User: The target is a Glyoxalase/Bleomycin resistance/Dioxygenase superfamily protein.

Target sequence: MSSKTNKIFVNLPVENLDRSVEFFTQLGYTFNPQFTDENATCMIISESIFAMLLVKPYFKGFTKKEIPNTTTDSEVIVALSADTRATVDELVDNAIKAGAKITNEPSDLGFMYSRSFQDLDGHLWEIVYMDESTVDEG

Starting nanobody, numbered sequentially along the chain: QVQLQESGGGLVQAGGSLRLSCKASGITVSDYVMTWYRQAPGKERELVALISTTGNTNTVDSVKGRFTISRDNVQNTVYLEMNNLKPEDTAVYYCNARNFLGMEKYWGQGTQVTVSS

Modelled complex:
Amino acid sequence: MSSKTNKIFVNLPVENLDRSVEFFTQLGYTFNPQFTDENATCMIISESIFAMLLVKPYFKGFTKKEIPNTTTDSEVIVALSADTRATVDELVDNAIKAGAKITNEPSDLGFMYSRSFQDLDGHLWEIVYMDESTVDEG
Amino acid sequence: QVQLQESGGGLVQAGGSLRLSCKASGITVSDYVMTWYRQAPGKERELVALISTTGNTNTVDSVKGRFTISRDNVQNTVYLEMNNLKPEDTAVYYCNARNFLGMEKYWGQGTQVTVSS
């Protein structure tokens, strides 16, 4: 039997794990307690989408490269879907209340609505709603 | 059943060396992130060194240059070579295995290392 990919684990270095857990809890995310200790946790985004939050010493064990300085450099943008425009606003508004920074103006193309934020460690997030009824017409 | 068995601890004079072993059964060590932790009396447990599934290693600054983690896939064992030991290295040392998916985490019972001056 060969396996096929059916999950994603995005690994993100963080300065302070408890701070990050508190931040993402305010956004409504939960964490897997079996994987949680002082160095790492698994944030449950959906049934198949996870983010591993790793303190920097632990993260460095997985790579020989430097962790980028997120205050001056872009790394990656994690884009997550939302079921409605209201969900985009709720999630991003909660992120700002929890201390995230606004990075861009909202983007509203009618069929697609997105908002972005930078979390407490400078990681870039985008929350996107897409109206599926207009996508199939092309 | 998964079991991690640490060995190699003991009493050693400052400046000395020890080699800790973590023998695994029920898992294959190369499929897991293998980590050594230590806990001194009255202190929080802290990460010491790790070796990833791909063989990359990381050692915390306080022991860098003195401690080395390695893996023997034939013996299914992870080692911690500890050189130039100091009294502040005195602690119970624990072996830990965590798979990349985050759903499995196993601990050994620990081995005592005591460094006398």

None of these binders has been made or tested, so structures and outcomes alike are predictions.

Can you tell me whether swapping the binder's asparagine 56 to serine improves or worsens binding?

Advisor: It worsens predicted binding. Serine shortens this polar CDR2 side chain, but neither version has a reliable pose, so no contact explains the drop. The starting design is still the incumbent.

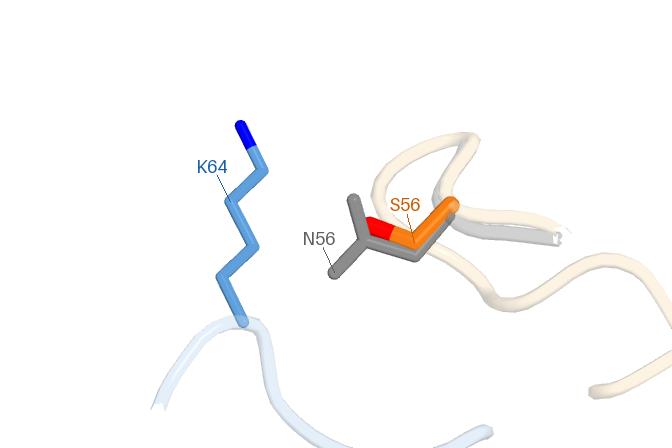
Asparagine 56 to serine near target Lys64, with the old binder overlaid on the new pose; old side chains are gray, new ones orange and target residues blue. Only one of the repeated predictions is pictured each time, with dashes for its possible hydrogen bonds; a bond that most other predictions lack is treated as absent in the text.

User: Does pairing serine 52 to lysine with asparagine 58 to aspartate cost us anything?

Advisor: Yes, predicted binding is lost. The mutant adds opposite charges to CDR2 and still has no settled placement. Either swap could be responsible.

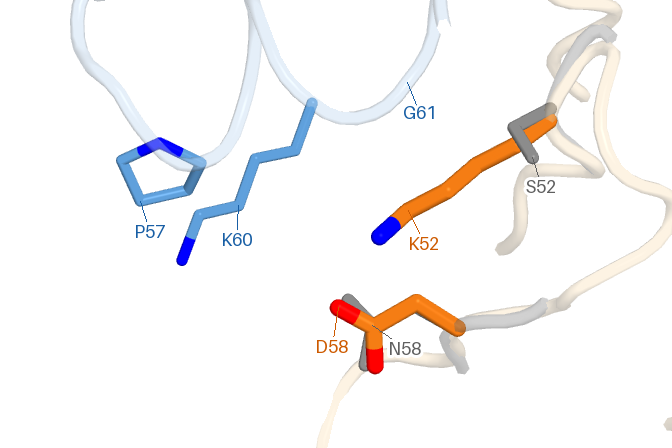
Serine 52 to lysine and asparagine 58 to aspartate near target Pro57, Lys60 and Gly61, old binder overlaid.

User: Does asparagine 58 to leucine favour binding or disfavour it?

Advisor: The prediction disfavours it. Leucine is similar in size but lacks the hydrogen-bonding amide. That might matter, though the pose is too uncertain to tell.

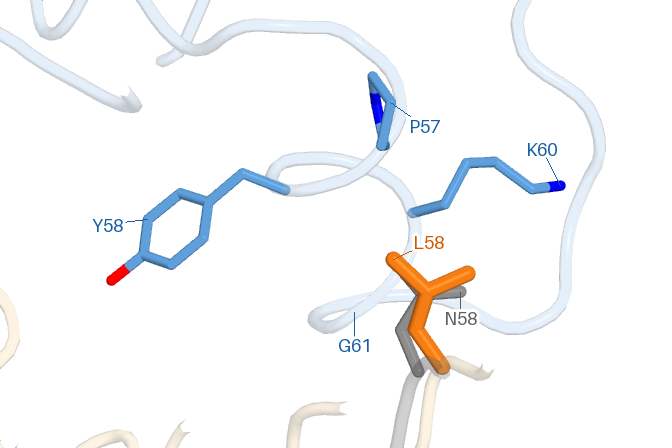
Asparagine 58 to leucine near target Pro57, Tyr58, Lys60 and Gly61.

User: Would serine 52 to arginine likely compromise the binder's hold?

Advisor: Yes, the modelled hold weakens. Both mutants with a long, positive side chain here fare worse, hinting that bulk or charge is unwelcome, but no dependable contacts confirm it.

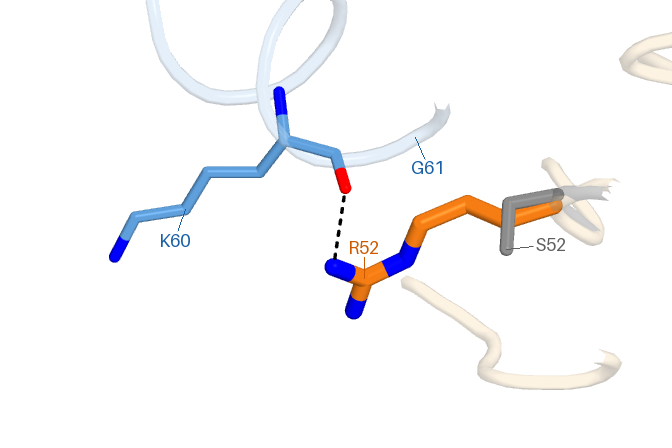
Serine 52 to arginine near target Lys60 and Gly61, old binder overlaid.

User: Is binding improved or worsened by valine 33 to isoleucine with arginine 98 to tyrosine?

Advisor: Neither; it looks neutral in the prediction. CDR1 gains a little bulk and CDR3 trades a charge for a ring, with the pose still unresolved. The incumbent stays.

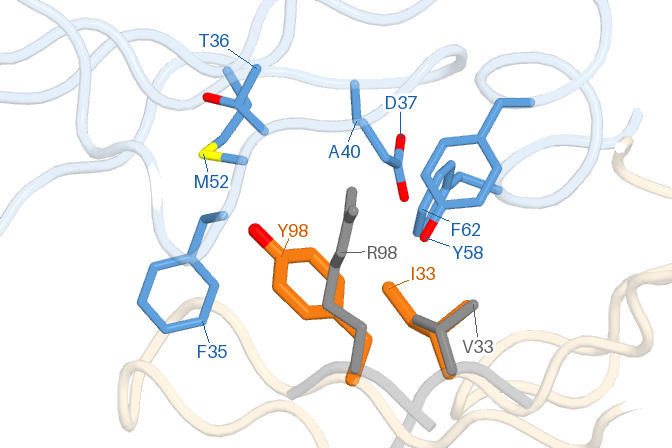
Valine 33 to isoleucine and arginine 98 to tyrosine near target Phe35, Asp37, Tyr58 and Phe62.

User: Does leucine 101 to threonine cost us any binding?

Advisor: Yes, computed binding falls. Threonine makes this CDR3 position smaller and more polar. Hydrophobic bulk may be useful here, though there is no trustworthy pose to check.

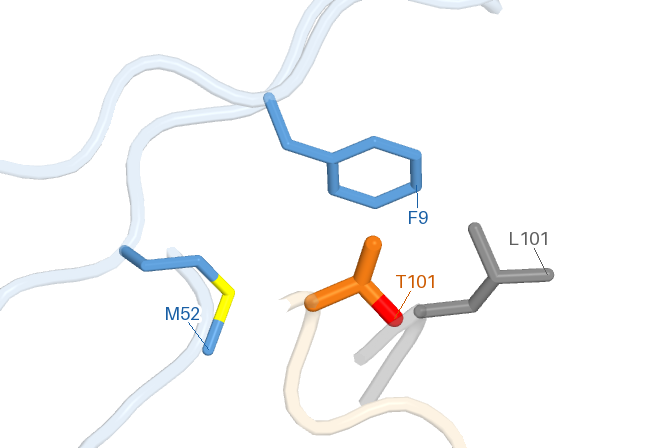
Leucine 101 to threonine near target Phe9 and Met52.

User: Is binding favoured by arginine 98 to serine together with methionine 103 to phenylalanine?

Advisor: Predicted binding seems about unchanged, so neither swap is kept. The placement remains uncertain, and the two CDR3 changes could be harmless or could offset each other.

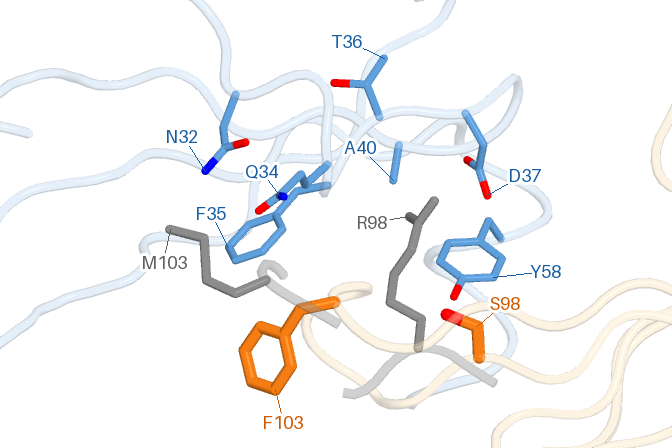
Arginine 98 to serine and methionine 103 to phenylalanine near target Gln34, Phe35 and Asp37.

User: Would threonine 35 to tyrosine compromise the hold?

Advisor: Yes, the prediction suggests so. A large ring at the end of CDR1 could crowd its neighbours, but that is a guess without a reliable pose.

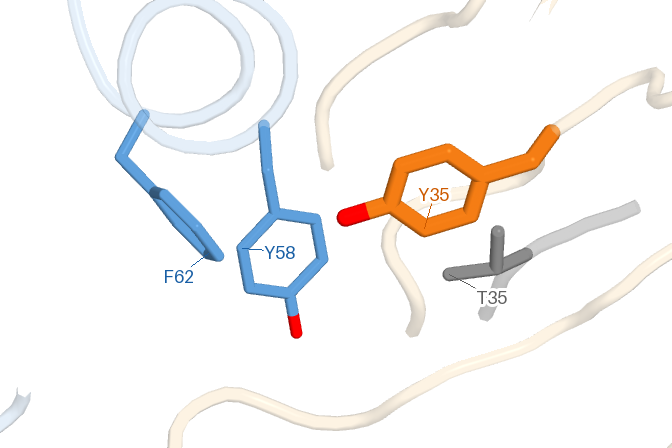
Threonine 35 to tyrosine near target Tyr58 and Phe62.

User: Does leucine 50 to tyrosine improve or worsen binding?

Advisor: It worsens modelled binding. Tyrosine puts a longer, rigid side chain at the start of CDR2. Neither version docks convincingly, so the cause is unclear.

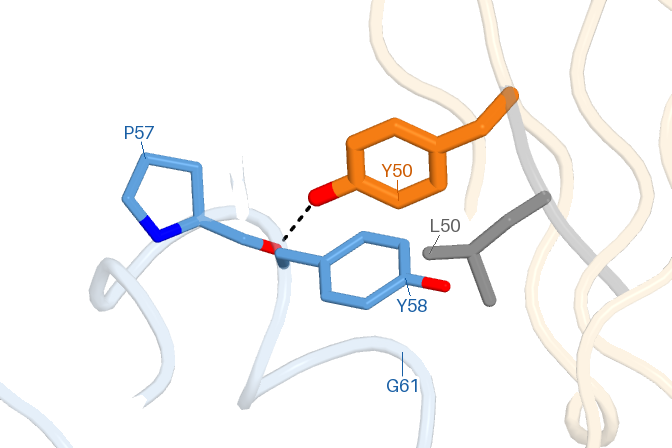
Leucine 50 to tyrosine near target Pro57, Tyr58 and Gly61.

User: Is there a cost to swapping asparagine 58 to isoleucine?

Advisor: Yes, expected binding drops. As with leucine, a hydrocarbon replaces the amide, and there are no credible contacts to compare.

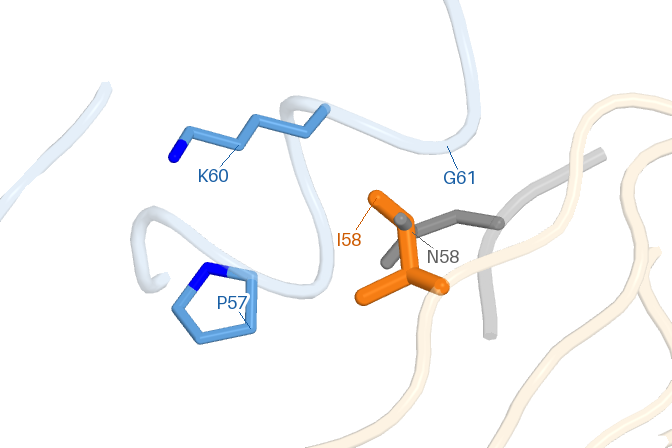
Asparagine 58 to isoleucine near target Pro57, Lys60 and Gly61.

User: Does asparagine 58 to glycine favour or disfavour binding?

Advisor: It is predicted to disfavour it, again with no firm pose. Since removing the side chain also hurts, asparagine probably offers something that glycine, leucine and isoleucine all lack.

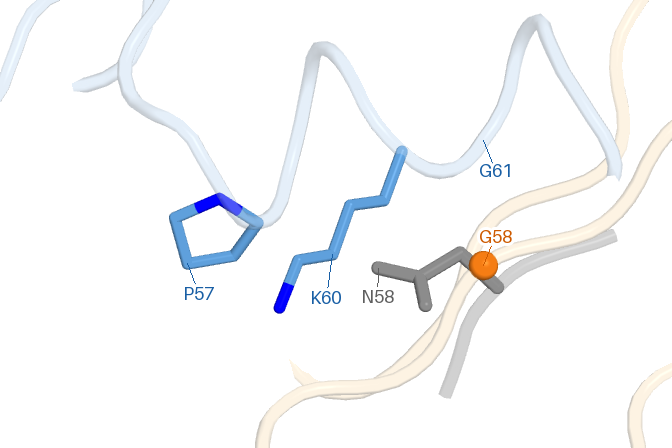
Asparagine 58 to glycine near target Pro57, Lys60 and Gly61.

User: Would arginine 98 to lysine with leucine 101 to phenylalanine compromise the hold?

Advisor: Unlikely; the predicted hold tightens, and this mutant becomes the incumbent. A credible pose now appears. The binder's Lys98 forms a salt bridge with target Asp37, and both hydrogen-bonds to and rests against target Tyr58. The binder's Phe101 meets target Phe9 and Phe35.

Opposite charges and clustered aromatic rings are plausible reasons, but the swaps arrive together, so neither gets sole credit. Arginine is also positive, so charge alone cannot explain the gain.

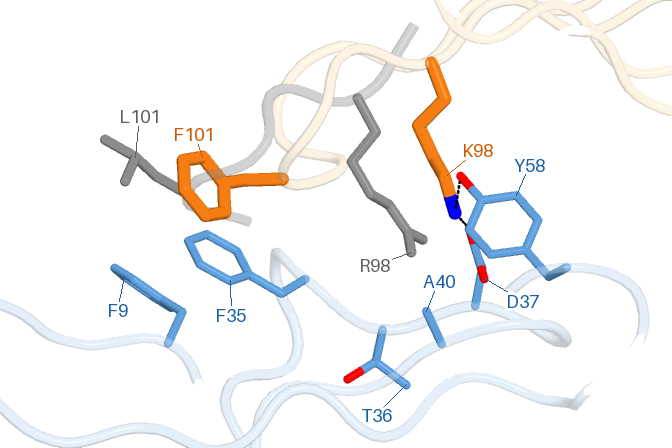
Arginine 98 to lysine and leucine 101 to phenylalanine near target Phe9, Phe35, Asp37 and Tyr58.

User: On that incumbent, does asparagine 56 to arginine improve or worsen binding?

Advisor: It worsens predicted binding greatly. The binder's Asn56 lies against Lys64 in a target loop, whereas the mutant has no reliable pose at all. Arginine may crowd or repel that lysine. Small, neutral serine also fared worse earlier, so the asparagine's own shape and polarity may matter too.

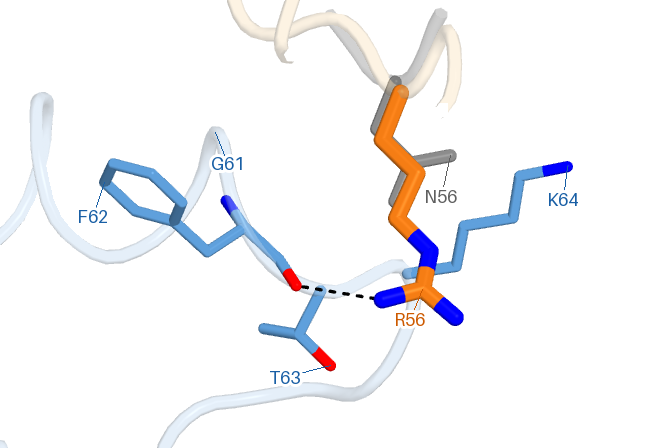
Asparagine 56 to arginine near target Gly61, Phe62, Thr63 and Lys64.

User: Does lysine 105 to asparagine cost us anything?

Advisor: No, it gains predicted binding and becomes the incumbent. In CDR3, Lys105 hydrogen-bonds to the backbone of target Thr36, while the shorter Asn105 bonds to that of target Gln34.

The binder's Lys98 and Phe100 now press against target Phe35, and its Leu47 reaches target Pro57. In exchange, binder Phe101 leaves Phe35, Lys98 loses its hydrogen bond to Tyr58, and Asn56 leaves Lys64. The compact amide may let the loop settle better around Phe35, though the shifts are too widespread to single out one cause.

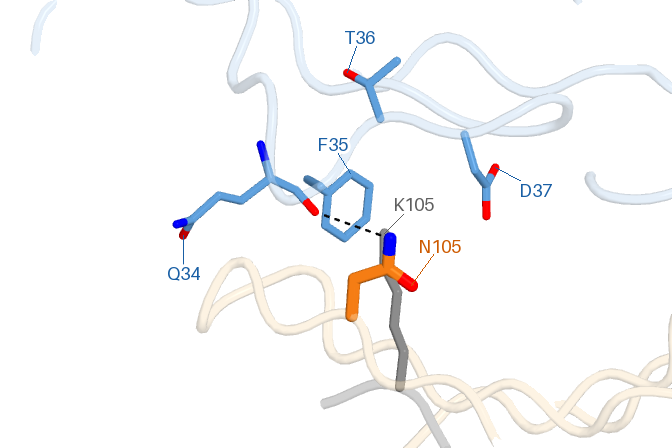
Lysine 105 to asparagine near target Gln34, Phe35, Thr36 and Asp37.

User: Does methionine 103 to leucine favour binding or disfavour it?

Advisor: The prediction favours it, making this the incumbent. The binder's Met103 touches target Phe9, Phe35, Cys42 and Phe50. Leu103 keeps only Phe35 and Cys42, while the binder's Lys98 gains a hydrogen bond to the Phe35 backbone. Shorter, less flexible leucine may seat CDR3 better despite touching less of this hydrophobic patch.

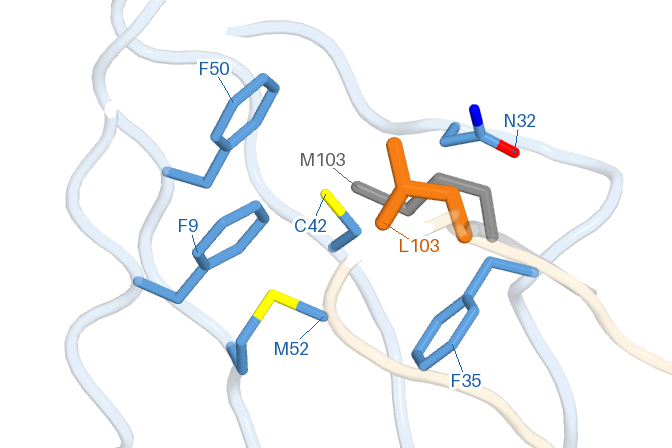
Methionine 103 to leucine near target Phe9, Phe35, Cys42 and Phe50.

User: Would lysine 98 to alanine likely compromise the hold?

Advisor: Yes, the modelled hold weakens severely, and the pose becomes unreliable. The binder's Lys98 pairs with target Asp37, lies along target Phe35 and hydrogen-bonds to its backbone. Alanine has neither the reach nor the charge for these roles. This isolates the lysine as important in the incumbent, although the earlier tyrosine and serine mutants, which had no firm pose to lose, looked neutral.

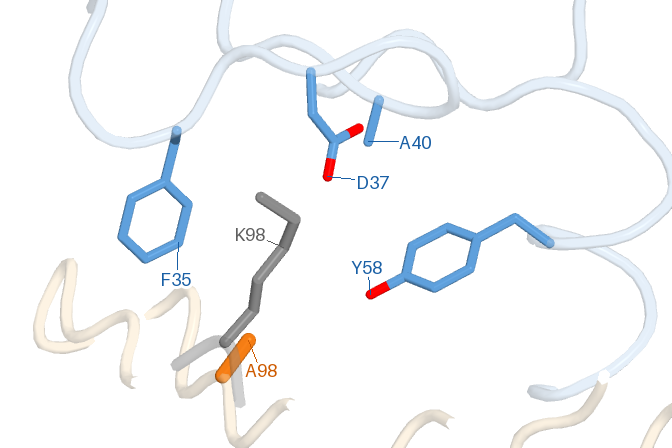
Lysine 98 to alanine near target Phe35, Asp37, Ala40 and Tyr58.

User: Can you tell me whether phenylalanine 100 to isoleucine improves or worsens binding?

Advisor: It worsens computed binding by a wide margin. From CDR3, Phe100 spans target Phe35, Met52, Leu54, Tyr58 and Phe62. Ile100 keeps Phe35 and Met52 and picks up Phe9, but loses the rest.

The binder's Ser52 and Asn56 also lose touch with target Phe62, and its Tyr37 stops bonding to target Asp37. New contacts from binder Val33, Leu47 and Asn105 do not compensate. The broad ring probably fills this hydrophobic site in a way isoleucine cannot.

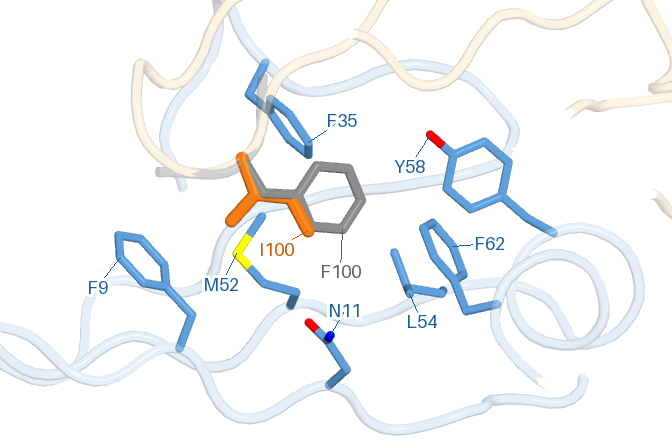
Phenylalanine 100 to isoleucine near target Phe35, Met52, Leu54, Tyr58 and Phe62.

User: Does asparagine 58 to threonine cost us anything?

Advisor: Yes, predicted binding declines. The binder's Asn58 hydrogen-bonds to the backbone of target Pro57 and leans on target Lys60, while Thr58 only touches target Gly61. Binder Tyr37, Leu47 and Asn56 lose contacts with target Asp37, Pro57 and Phe62, respectively, although Asn105 gains a bond to Asp37. The amide's reach and bonding geometry probably matter, which fits every other replacement tried here.

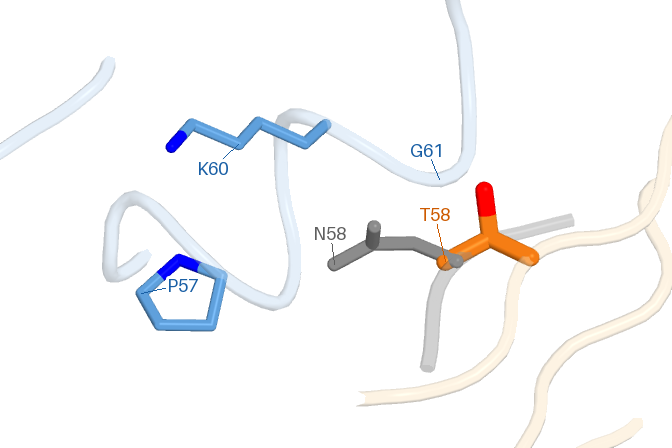
Asparagine 58 to threonine near target Pro57, Lys60 and Gly61.

User: Which design is best overall?

Advisor: The incumbent carrying arginine 98 to lysine, leucine 101 to phenylalanine, methionine 103 to leucine and lysine 105 to asparagine, all in CDR3. It is predicted to bind far better than the start, with moderate confidence in its interface.

Its sequence is: QVQLQESGGGLVQAGGSLRLSCKASGITVSDYVMTWYRQAPGKERELVALISTTGNTNTVDSVKGRFTISRDNVQNTVYLEMNNLKPEDTAVYYCNAKNFFGLENYWGQGTQVTVSS

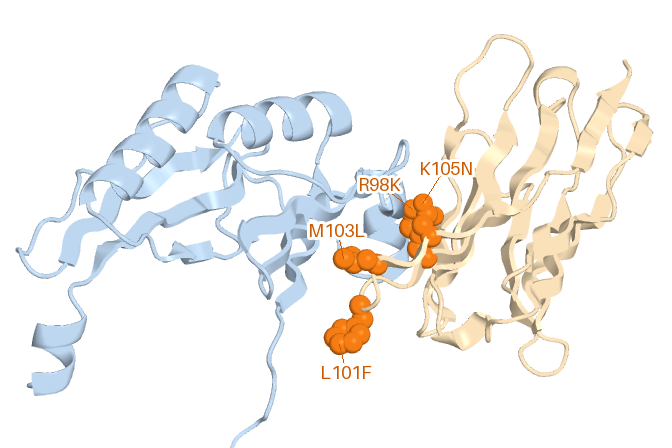
The final complex, with the target pale blue, the binder pale orange and side chains that differ from the start as orange spheres.

User: What does this target want from a binder?

Advisor: The predictions favour hydrophobic side chains in CDR3, bordered by well-placed polar ones. Binder position 100 wants a broad aromatic ring between target Phe35 and the helical Tyr58 and Phe62. Position 98 wants lysine, reaching target Asp37 and the Phe35 backbone. Leucine suits 103, against target Phe35 and Cys42, and asparagine suits 105, bonding to the backbone of target Gln34 and Phe35. Phenylalanine at 101 covers target Phe9, though its benefit is never isolated.

In CDR2, they favour asparagines at 56 and 58, bonding to the backbone at target Phe62 and Pro57, with Leu50 and Ser52 against target Phe62. The binder's framework contributes through contacts no swap probes, including Tyr37 with target Asp37 and Asn39, and Arg45 with target Glu38.

Above all, the predictions argue against alanine at binder position 98, isoleucine at 100 and arginine at 56, and they also disfavour replacing Asn58. On weaker evidence, lacking a reliable pose, avoid long positive side chains at 52, tyrosine at 35 or 50, and threonine at 101.